Target, a TlpA disulfide reductase family protein: MQALFKTFIILFALTLSFSMTAADRTAKDFTLPTLDGATITLSEYKDQAVVLVFWATWCPYCKKLLPGIERLHQTYGEKGLKVIAINVMEDGDPAAYIKQHNYSFSVALKGDSIMNNFMVPATPTIAILSKNNQWHDHLNLSDPNSLKLENSIRTAMGLDKLEKSED

Starting antibody Fv: VH: EVQLVQSGAEVKKPGASVKVSCKASGYTFTDHRIHWVRQAPGQGLEWIGGINIGNGYTFYRRKFQGRVTMTADTSTSTVYMELSSLRSEDTAVYYCARRGEGIGAFAYWGQGTLVTVSS VL: DVQVTQSPSSLSASVGDRVTITCRSSESFFDEEDDGFVSWYLHKPGKAPQLLIYETSDRLSGVPDRFSGSGSGTDFTLTISSLQPEDFATYYCQQFGNIPATFGQGTKVEIK

In silico complex, binder last:
């Protein structure tokens, strides 16, 4: 009994090691309620690039960033980009905030449960996934006009980078 | 309208634990996080951590990790903070606090609970 | 760790004086083009702290307009345009940003 238990623990640890080799770049799946009363599941978007933006209504850096996220959503949405703003650490009314600002990207609620899976130490955090929900980039920035952000999205979509006008 | 009412003062010996309560009223309890901040004598304000009432998730400042536990009872609209392995430097006034609506700062505070750690 | 330093540690002033308190962080959270944000609190012995200013310059509802906040980058100020008797207290800045929330060490404002 004790020898079988110790052998099981060792084999279990080895299987965890093996599972990391094949899928270590695949983002963990989730299902969260949306602002519109439905649900959103990440694995439904594995045929396209996905941008996840972790935000809260009280976060001043998020307030600064989100107009840029809306611009990117409008610019690249018809080209296959999925934008999901994941509400986390919330102390206010995200529905009222989104309506007030006329943001059109998808909004998922109650995102606290997935913060560790997406390495979210603070807001805003931007996770960028390529096709098959593969990790592409992980950014902490607030500049709504960031060329770094836009080019990370473009390369996740298989597009060429944009150059600065002064280059 | 928003009120946070805390439990009374505590005197504890080193090595003991203390559990401070914070009863919330005037808002939907599960819609907001509760944070804890302390002030030791002659010191400034120090953030300890917080709890998401709706899902029970906690987040603690690293220096308190392993010694602090925060819980909530939705039936009584009460948050608890338990601090274990007490030391003399844990002597402080402990406050619960809530952010303002759409505001990153603490707009609402409890009255404070003095915890004294002495032999 | 981001350190938040207030100046002065204490000051004495008369009713009606203009008072300025500064708050400096040791570094910006992102880059030099991303300004920080601070909040300001008033704290009296035996009372809970009271929020005055959030997001650097926004007054909380009900806070008198003699309180104003300003700043950018890593340098922030709280100004009391005409000090009142009820304004003697300790003032704390709090740097808004990542966890943990970092408070300054406080500035004690004494009347006279």
């Amino acid at each position: 009994m004790q020898a079988l238990f110790k052998t099981f623990i060792i084999l279990f640890a080895l299987t965890l090691s093996f599972s990391m080799t094949a899928a270590d770049r695949t983002a963990k799946d989730f299902t969260l309620p949306t602002l519109d009363g439905a649900t959103i599941t990440l694995s439904e978007y594995k045929d396209q690039a996905v941008v996840l933006v972790f935000w809260a209504t009280w976060c001043p850096y998020c307030k600064k960033l989100l107009p840029g996220i809306e611009r990117l959503h409008q610019t690249y949405g018809e080209k296959g980009l999925k934008v999901i703003a994941i509400n986390v650490m919330e102390d206010g009314d995200p529905a009222a905030y989104i309506k007030q600002h006329n943001y059109s990207f998808s909004v998922a609620l109650k995102g606290d449960s997935i913060m560790n899976n997406f390495m979210v130490p603070a807001t805003p955090t931007i996770a960028i996934l390529s096709k098959n929900n593969q990790w592409h980039d992980h950014l902490n920035l607030s500049d709504p006009n960031s060329l770094k952000l836009e080019n990370s999205i473009r390369t996740a979509m298989g597009l060429d980078k944009l150059e600065k006008s002064e280059d | 309208e928003v009120q946070l009412v805390q439990s009374g003062a505590e005197v504890k010996k080193p090595g003991a634990s203390v559990k401070v309560s914070c009863k919330a009223s005037g808002y939907t309890f599960t819609d907001h996080r509760i944070h804890w901040v302390r002030q030791a004598p002659g010191q400034g304000l120090e953030w300890i951590g917080g709890i998401n009432i709706g899902n029970g998730y906690t987040f603690y400042r690293r220096k308190f990790q392993g010694r602090v536990t925060m819980t909530a009872d939705t039936s009584t609209s009460t948050v608890y903070m338990e601090l274990s392995s007490l030391r003399s430097e844990d002597t402080a006034v402990y406050y619960c606090a809530r952010r303002g609506e759409g505001i990153g700062a603490f707009a609402y505070w409890g009255q404070g609970t003095l915890v004294t750690v002495s032999s | 760790d981001v350190q938040v330093t207030q100046s002065p540690s204490s000051l004495s002033a008369s009713v009606g004086d203009r008072v300025t308190i500064t708050c400096r962080s040791s570094e910006s959270f992102f880059d030099e083009e991303d300004d920080g944000f601070v909040s300001w609190y008033l704290h009296k012995p035996g009372k809970a702290p009271q929020l005055l200013i959030y997001e650097t310059s926004d007054r909380l509802s009900g806070v008198p307009d003699r309180f104003s906040g300003s700043g950018s980058g890593t340098d922030f100020t709280l100004t009391i345009s005409s000090l009142q008797p009820e304004d003697f207290a300790t003032y704390y800045c709090q740097q808004f940003g990542n966890i943990p929330a970092t408070f300054g060490q406080g500035t004690k404002v004494e009347i006279k």

The site centred on target Trp58, Pro60 and Tyr61, beside the basic Lys63 and Lys64, and took in the loops at Met89–Asp93 and Asn140–Asp143. Binding was judged from predicted interfaces, so structures and outcomes alike were computed, not measured. Numbering ran sequentially along each chain rather than by an antibody scheme. Below, binder residues carry VH or VL, and all others are the target's. Each mutant was built on the template, the best design so far.

According to the model, VL Asp35→Ser + VL Phe37→Leu likely diminished binding greatly. VL Phe37 had rested against Pro60 and Tyr61, and the VL Asp35 backbone had hydrogen-bonded to Tyr61. The mutant could not be placed reliably. Aromatic rings stack well on proline and tyrosine, which made the lost ring a plausible cause.

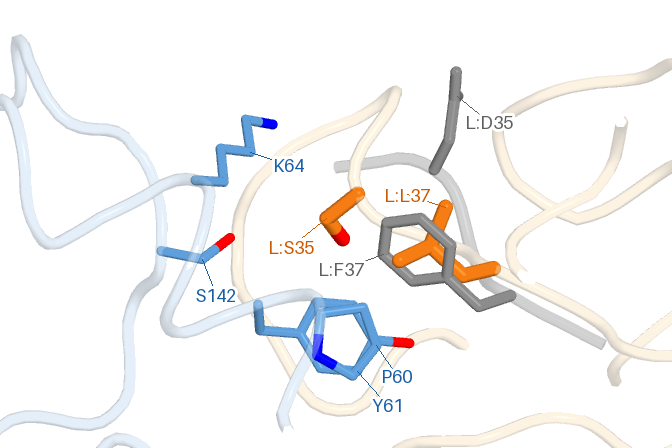
VL Asp35→Ser + VL Phe37→Leu near target Pro60, Tyr61 and Lys64, with old side chains gray, new ones orange and target residues blue. The close-ups each come from a single predicted structure, whose polar contacts are dashed; the text counts only contacts that most of the models share.

Adding VH Glu101→Asn + VH Ile103→Trp was expected to make binding weaker. The hydrogen bond from VH Glu101 to the Asp93 backbone disappeared, while the bulky tryptophan only grazed Trp58, as isoleucine had. The extra size apparently did not repay the lost bond.

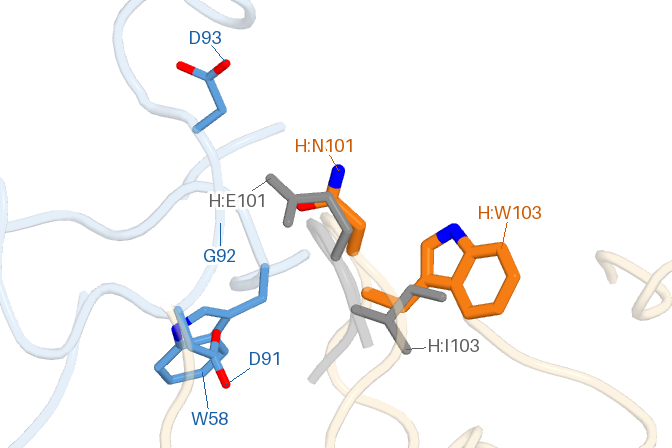
VH Glu101→Asn + VH Ile103→Trp with target Trp58, Asp91 and Asp93.

VL Phe37→Tyr + VL Glu55→Tyr was flagged for a large loss of predicted affinity. Both original residues had touched Pro60, and VL Glu55 had formed a salt bridge with Lys63. No dependable pose emerged, so the missing charge and crowding by the tyrosines remained untested explanations.

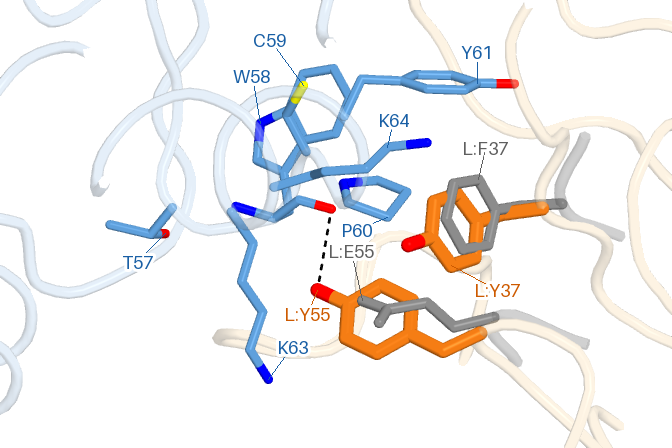
VL Phe37→Tyr + VL Glu55→Tyr around target Pro60, Tyr61 and Lys63.

Logged against the template, VL Phe30→Leu + VL Phe96→Glu was predicted to bind better. The leucine kept Tyr61 and Leu141 but released Asn140. The glutamate touched only Pro60, where the ring had spanned Trp58 to Tyr61, and VH Arg33 lost its salt bridge to Asp112. Although VL Phe29 gained Asn140, the contacts did not explain the improvement. This mutant became the template.

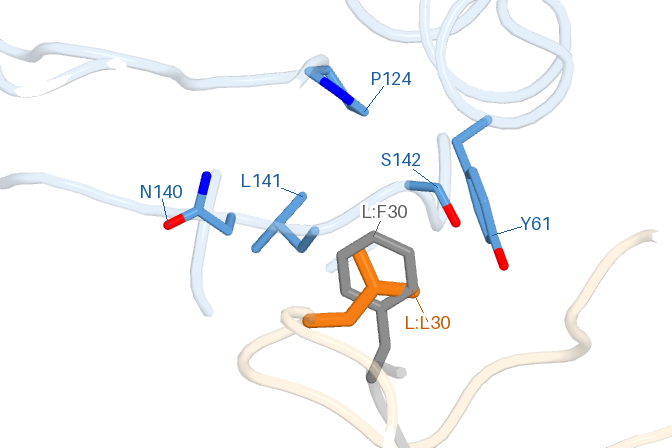
VL Phe30→Leu beside target Tyr61, Asn140 and Leu141.

The model indicated that VH Arg33→Phe + VL Thr56→Asn likely enhanced binding. Phenylalanine preserved the packing against Met89 and Asp91 and the backbone hydrogen bond to Asp91. With the Asp112 bridge already gone, a nonpolar group may have suited the methionine better. VL position 56 made no lasting contact in either form, though an indirect effect was possible. Both replacements were carried forward.

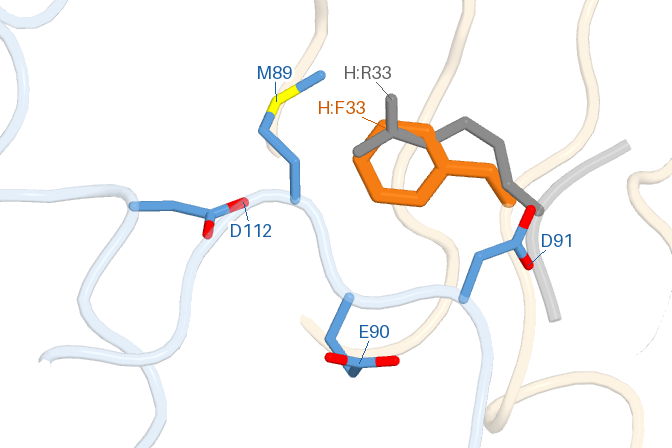
VH Arg33→Phe with target Met89, Asp91 and Asp112.

Introducing VL Phe37→Gly + VL Ile99→Leu was expected to make binding far weaker. Glycine left no side chain to cover Pro60 and Tyr61, and leucine reshaped the residue that had met Met89. The complex was too uncertain to show new contacts, but suspicion again fell on the missing ring.

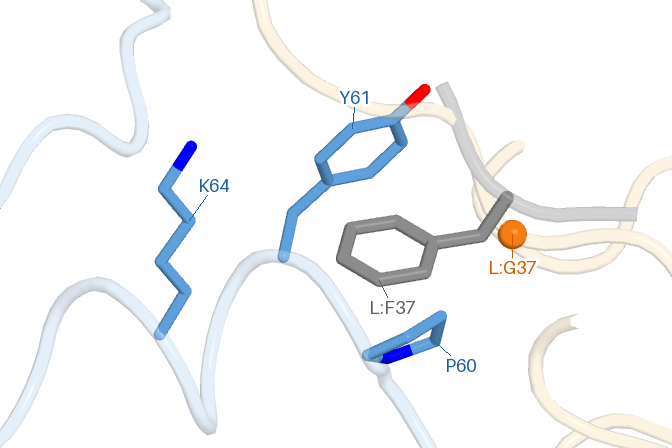
VL Phe37→Gly beside target Pro60, Tyr61 and Lys64.

The flag on VH Arg99→Glu + VH Gly102→Phe was a steep drop in computed affinity. VH Arg99 had lain against Trp58 and paired with Asp91, and the VH Gly102 backbone had bonded to Lys63. No trustworthy pose was obtained. Turning a salt bridge into two facing acids was a likely penalty.

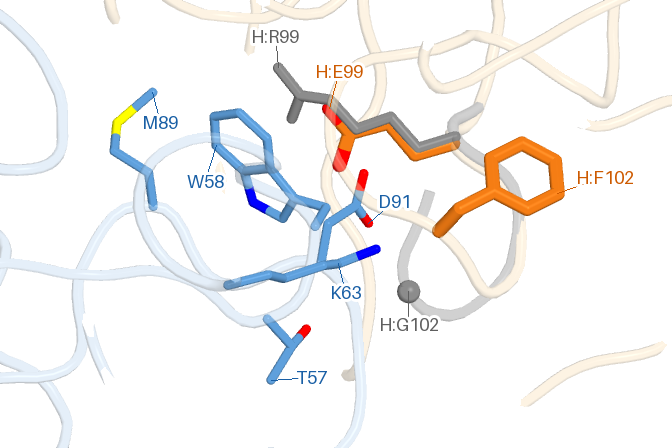
VH Arg99→Glu + VH Gly102→Phe, laid onto the template's pose, with target Trp58, Lys63 and Asp91.

Relative to the template, VL Phe29→Thr + VL Phe37→Val was modelled as worse. VL Phe29 had reached Tyr61, Ala122 and Asn140, whereas threonine merely brushed Asn140. Valine still met Pro60 and Tyr61, but VL Leu30 slipped off Leu141. The smaller side chains probably buried less surface.

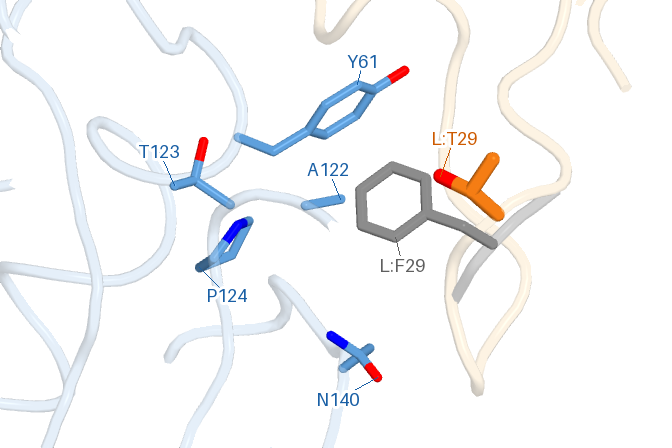
VL Phe29→Thr among target Tyr61, Ala122 and Asn140.

By the model's account, VH Phe33→Ile + VL Asp31→Glu likely had little effect on binding. Isoleucine retained Met89 and Asp91 and added Glu90. The longer acid kept a backbone bond with Asn140 and reached Lys148, but gave up the aspartate's other Asn140 contacts, while VL Asp34 lost Lys64 and Ser142. Gains and losses seemed to cancel, and the template stayed.

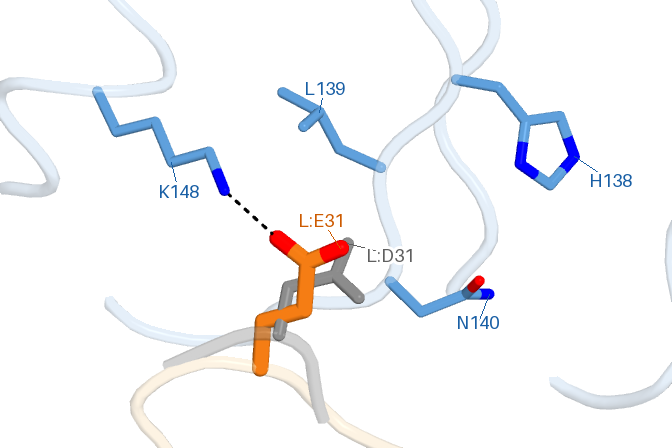
VL Asp31→Glu near target Leu139, Asn140 and Lys148.

With VH Asn55→Lys + VL Glu32→Leu added, binding was expected to be much weaker. Despite nearby Asp143, VL Glu32 had packed against Leu141 and hydrogen-bonded to Ser146. Leucine held neither, and neighbouring VL Asp31 lost part of its grip on Asn140. The lysine only skimmed Asp112 and Lys110, whose like charge may have added to the cost.

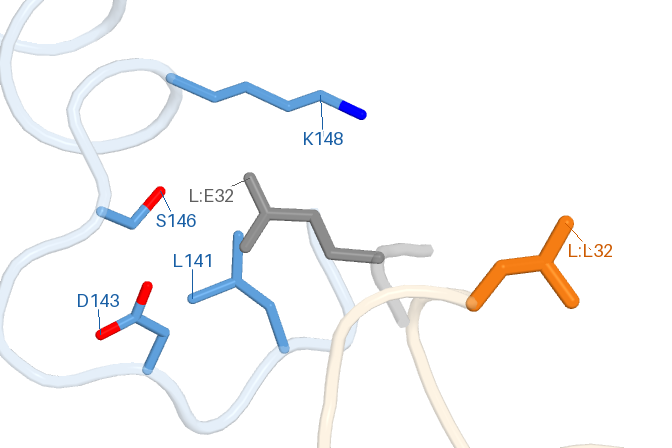
VL Glu32→Leu with target Leu141, Asp143 and Ser146.

VH Asp31→His + VL Glu32→Val drew a flag for a possible loss of predicted affinity. Histidine stayed at the fringe of Asp91 and Gly92, like the aspartate. Valine lost Leu141 and Ser146, and VL Asp31 again loosened from Asn140. The repetition suggested that the glutamate's polar tip helped anchor this loop.

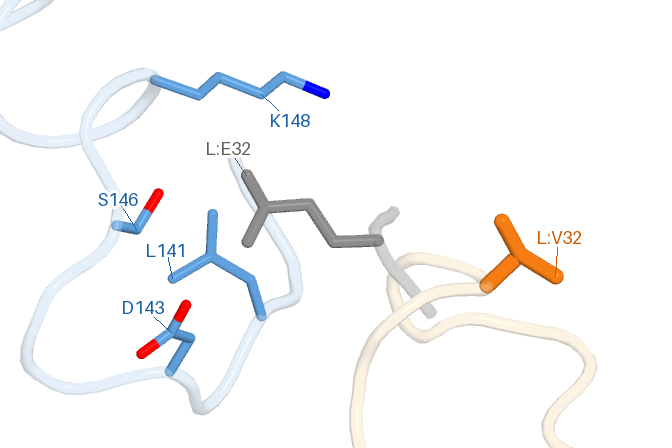
VL Glu32→Val with target Leu141, Asp143 and Ser146.

VH Gly100→Asn + VL Phe37→Val was logged as a worse predicted binder than the template. VH position 100 never engaged the target steadily. Valine kept Pro60 and Tyr61 and even added a backbone hydrogen bond to Tyr61, so the contacts gave no clear reason. Less ring surface or less loop flexibility could have been responsible.

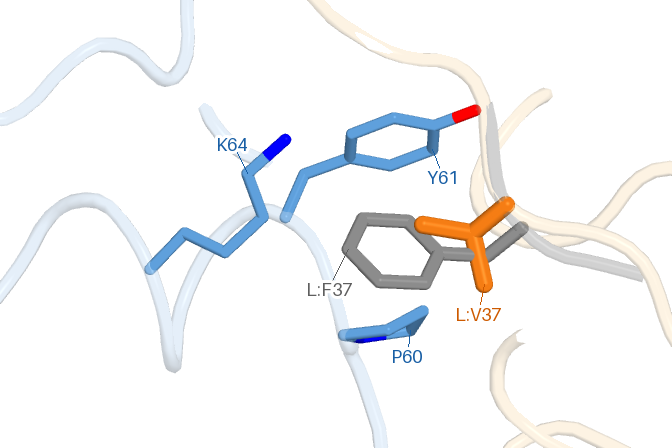
VL Phe37→Val beside target Pro60, Tyr61 and Lys64.

In the model, VH Ile103→Val + VL Asp35→Met likely diminished binding. Before and after, the VH position only grazed Trp58, and the VL position Tyr61 and Lys64. These marginal contacts left the result unexplained, although removing an acid near Lys64 might have mattered.

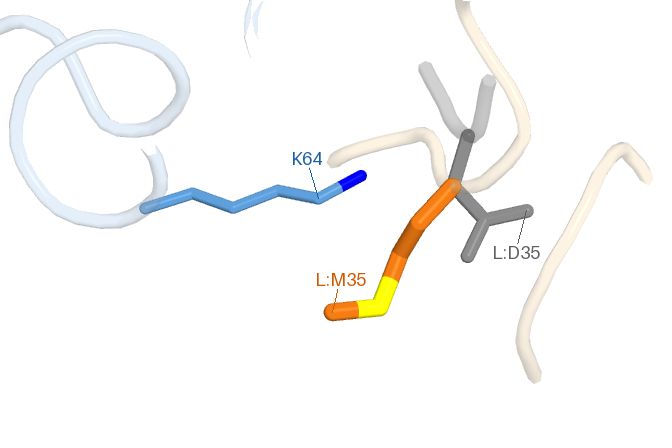
VL Asp35→Met near target Lys64.

Adding VH Tyr57→Glu + VH Gly102→Tyr was expected to make binding tighter. VH Tyr102 kept the backbone bond to Lys63, settled against Thr57 and Tyr97, and hydrogen-bonded to the Asp93 backbone, using surface that glycine could not reach. VH Glu57 exchanged packing on Asp112 for a seemingly unfavorable approach of like charges. Neither replacement was tested alone, and both entered the template.

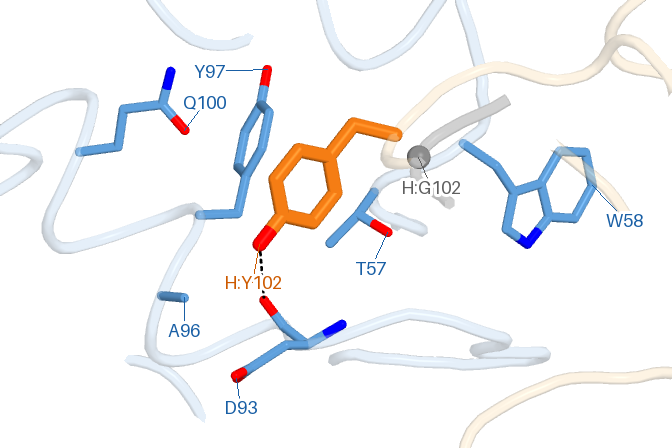
VH Gly102→Tyr among target Thr57, Asp93 and Tyr97.

VH Tyr102→Gly + VH Gly104→Ser was flagged as roughly neutral for predicted affinity. The tyrosine's side-chain contacts vanished, while the backbone bonds to Lys63 and Trp58 survived. Either serine compensated in some unseen way, or the tyrosine contributed less than its contacts implied. The template was retained.

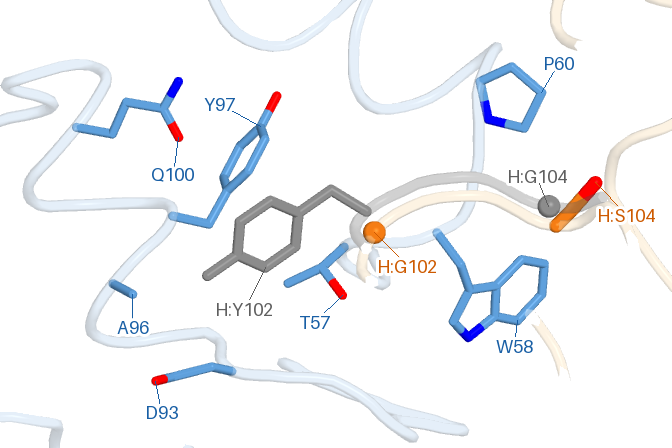
VH Tyr102→Gly + VH Gly104→Ser with target Thr57, Trp58, Asp93 and Tyr97.

Against the template, VH Asp31→Lys + VH Arg99→Asp was computed to be far worse. VH Asp31 had shared a backbone hydrogen bond with Gly92, and VH Arg99 had engaged Trp58 and Asp91. The mutant had no convincing placement. As with the earlier glutamate, repulsion from Asp91 was a reasonable inference, though the lysine's share was unknown.

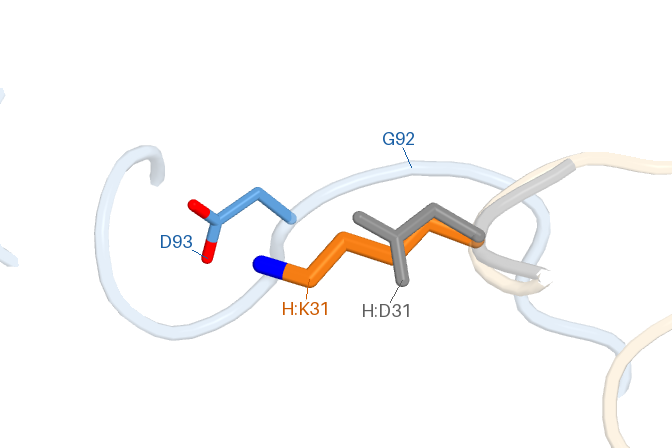
VH Asp31→Lys, laid onto the template's pose, near target Gly92 and Asp93.

The model suggested that VH Phe33→Leu + VL Asp31→Thr likely diminished binding. Leucine kept Met89 and Asp91 but not Glu90. Threonine lost the aspartate's hydrogen bonds to Asn140 and its packing against Leu139, and VL Phe29 withdrew from Ala122 and Asn140. New VH contacts with Asp112 apparently did not offset the loosened VL loop.

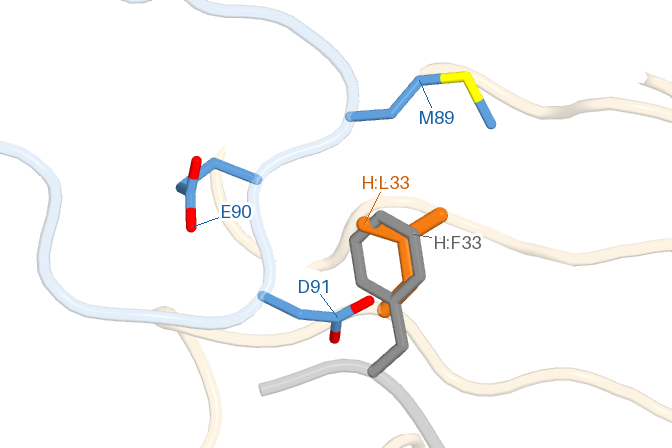
VH Phe33→Leu beside target Met89, Glu90 and Asp91.

The best design overall carried VH Arg33→Phe + VH Tyr57→Glu + VH Gly102→Tyr + VL Phe30→Leu + VL Thr56→Asn + VL Phe96→Glu. It was predicted to bind far better than the start, with a confidently modelled interface.

Its sequence: VH: EVQLVQSGAEVKKPGASVKVSCKASGYTFTDHFIHWVRQAPGQGLEWIGGINIGNGETFYRRKFQGRVTMTADTSTSTVYMELSSLRSEDTAVYYCARRGEYIGAFAYWGQGTLVTVSS VL: DVQVTQSPSSLSASVGDRVTITCRSSESFLDEEDDGFVSWYLHKPGKAPQLLIYENSDRLSGVPDRFSGSGSGTDFTLTISSLQPEDFATYYCQQEGNIPATFGQGTKVEIK

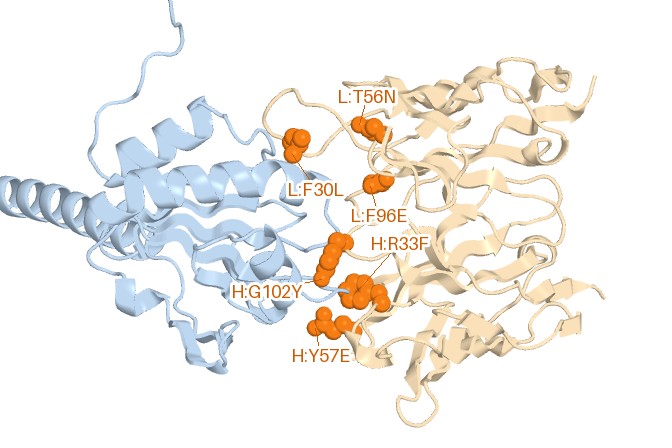
The whole final complex, with the target pale blue, the binder pale orange and side chains that differ from the start as orange spheres.

Since replacements came in pairs, the preferences at single positions remained inferences. The predictions favored aromatic cover for Pro60 and Tyr61, from VL Phe37 supported by VL Phe29, with leucine sufficient at VL position 30. Around it they favored complementary charges: VH Arg99 for Asp91, VL Glu55 for Lys63 and VL Asp34 for Lys64. The stretch from Asn140 to Ser146 suited hydrogen-bonding acids at VL positions 31 and 32, and Met89 suited a nonpolar phenylalanine or isoleucine at VH position 33. VH position 102 accepted tyrosine or glycine, both keeping the backbone bond to Lys63. The predictions argued against replacing VL Phe37, putting an acid at VH position 99, making VL position 32 nonpolar, or placing threonine at VL position 29 or 31.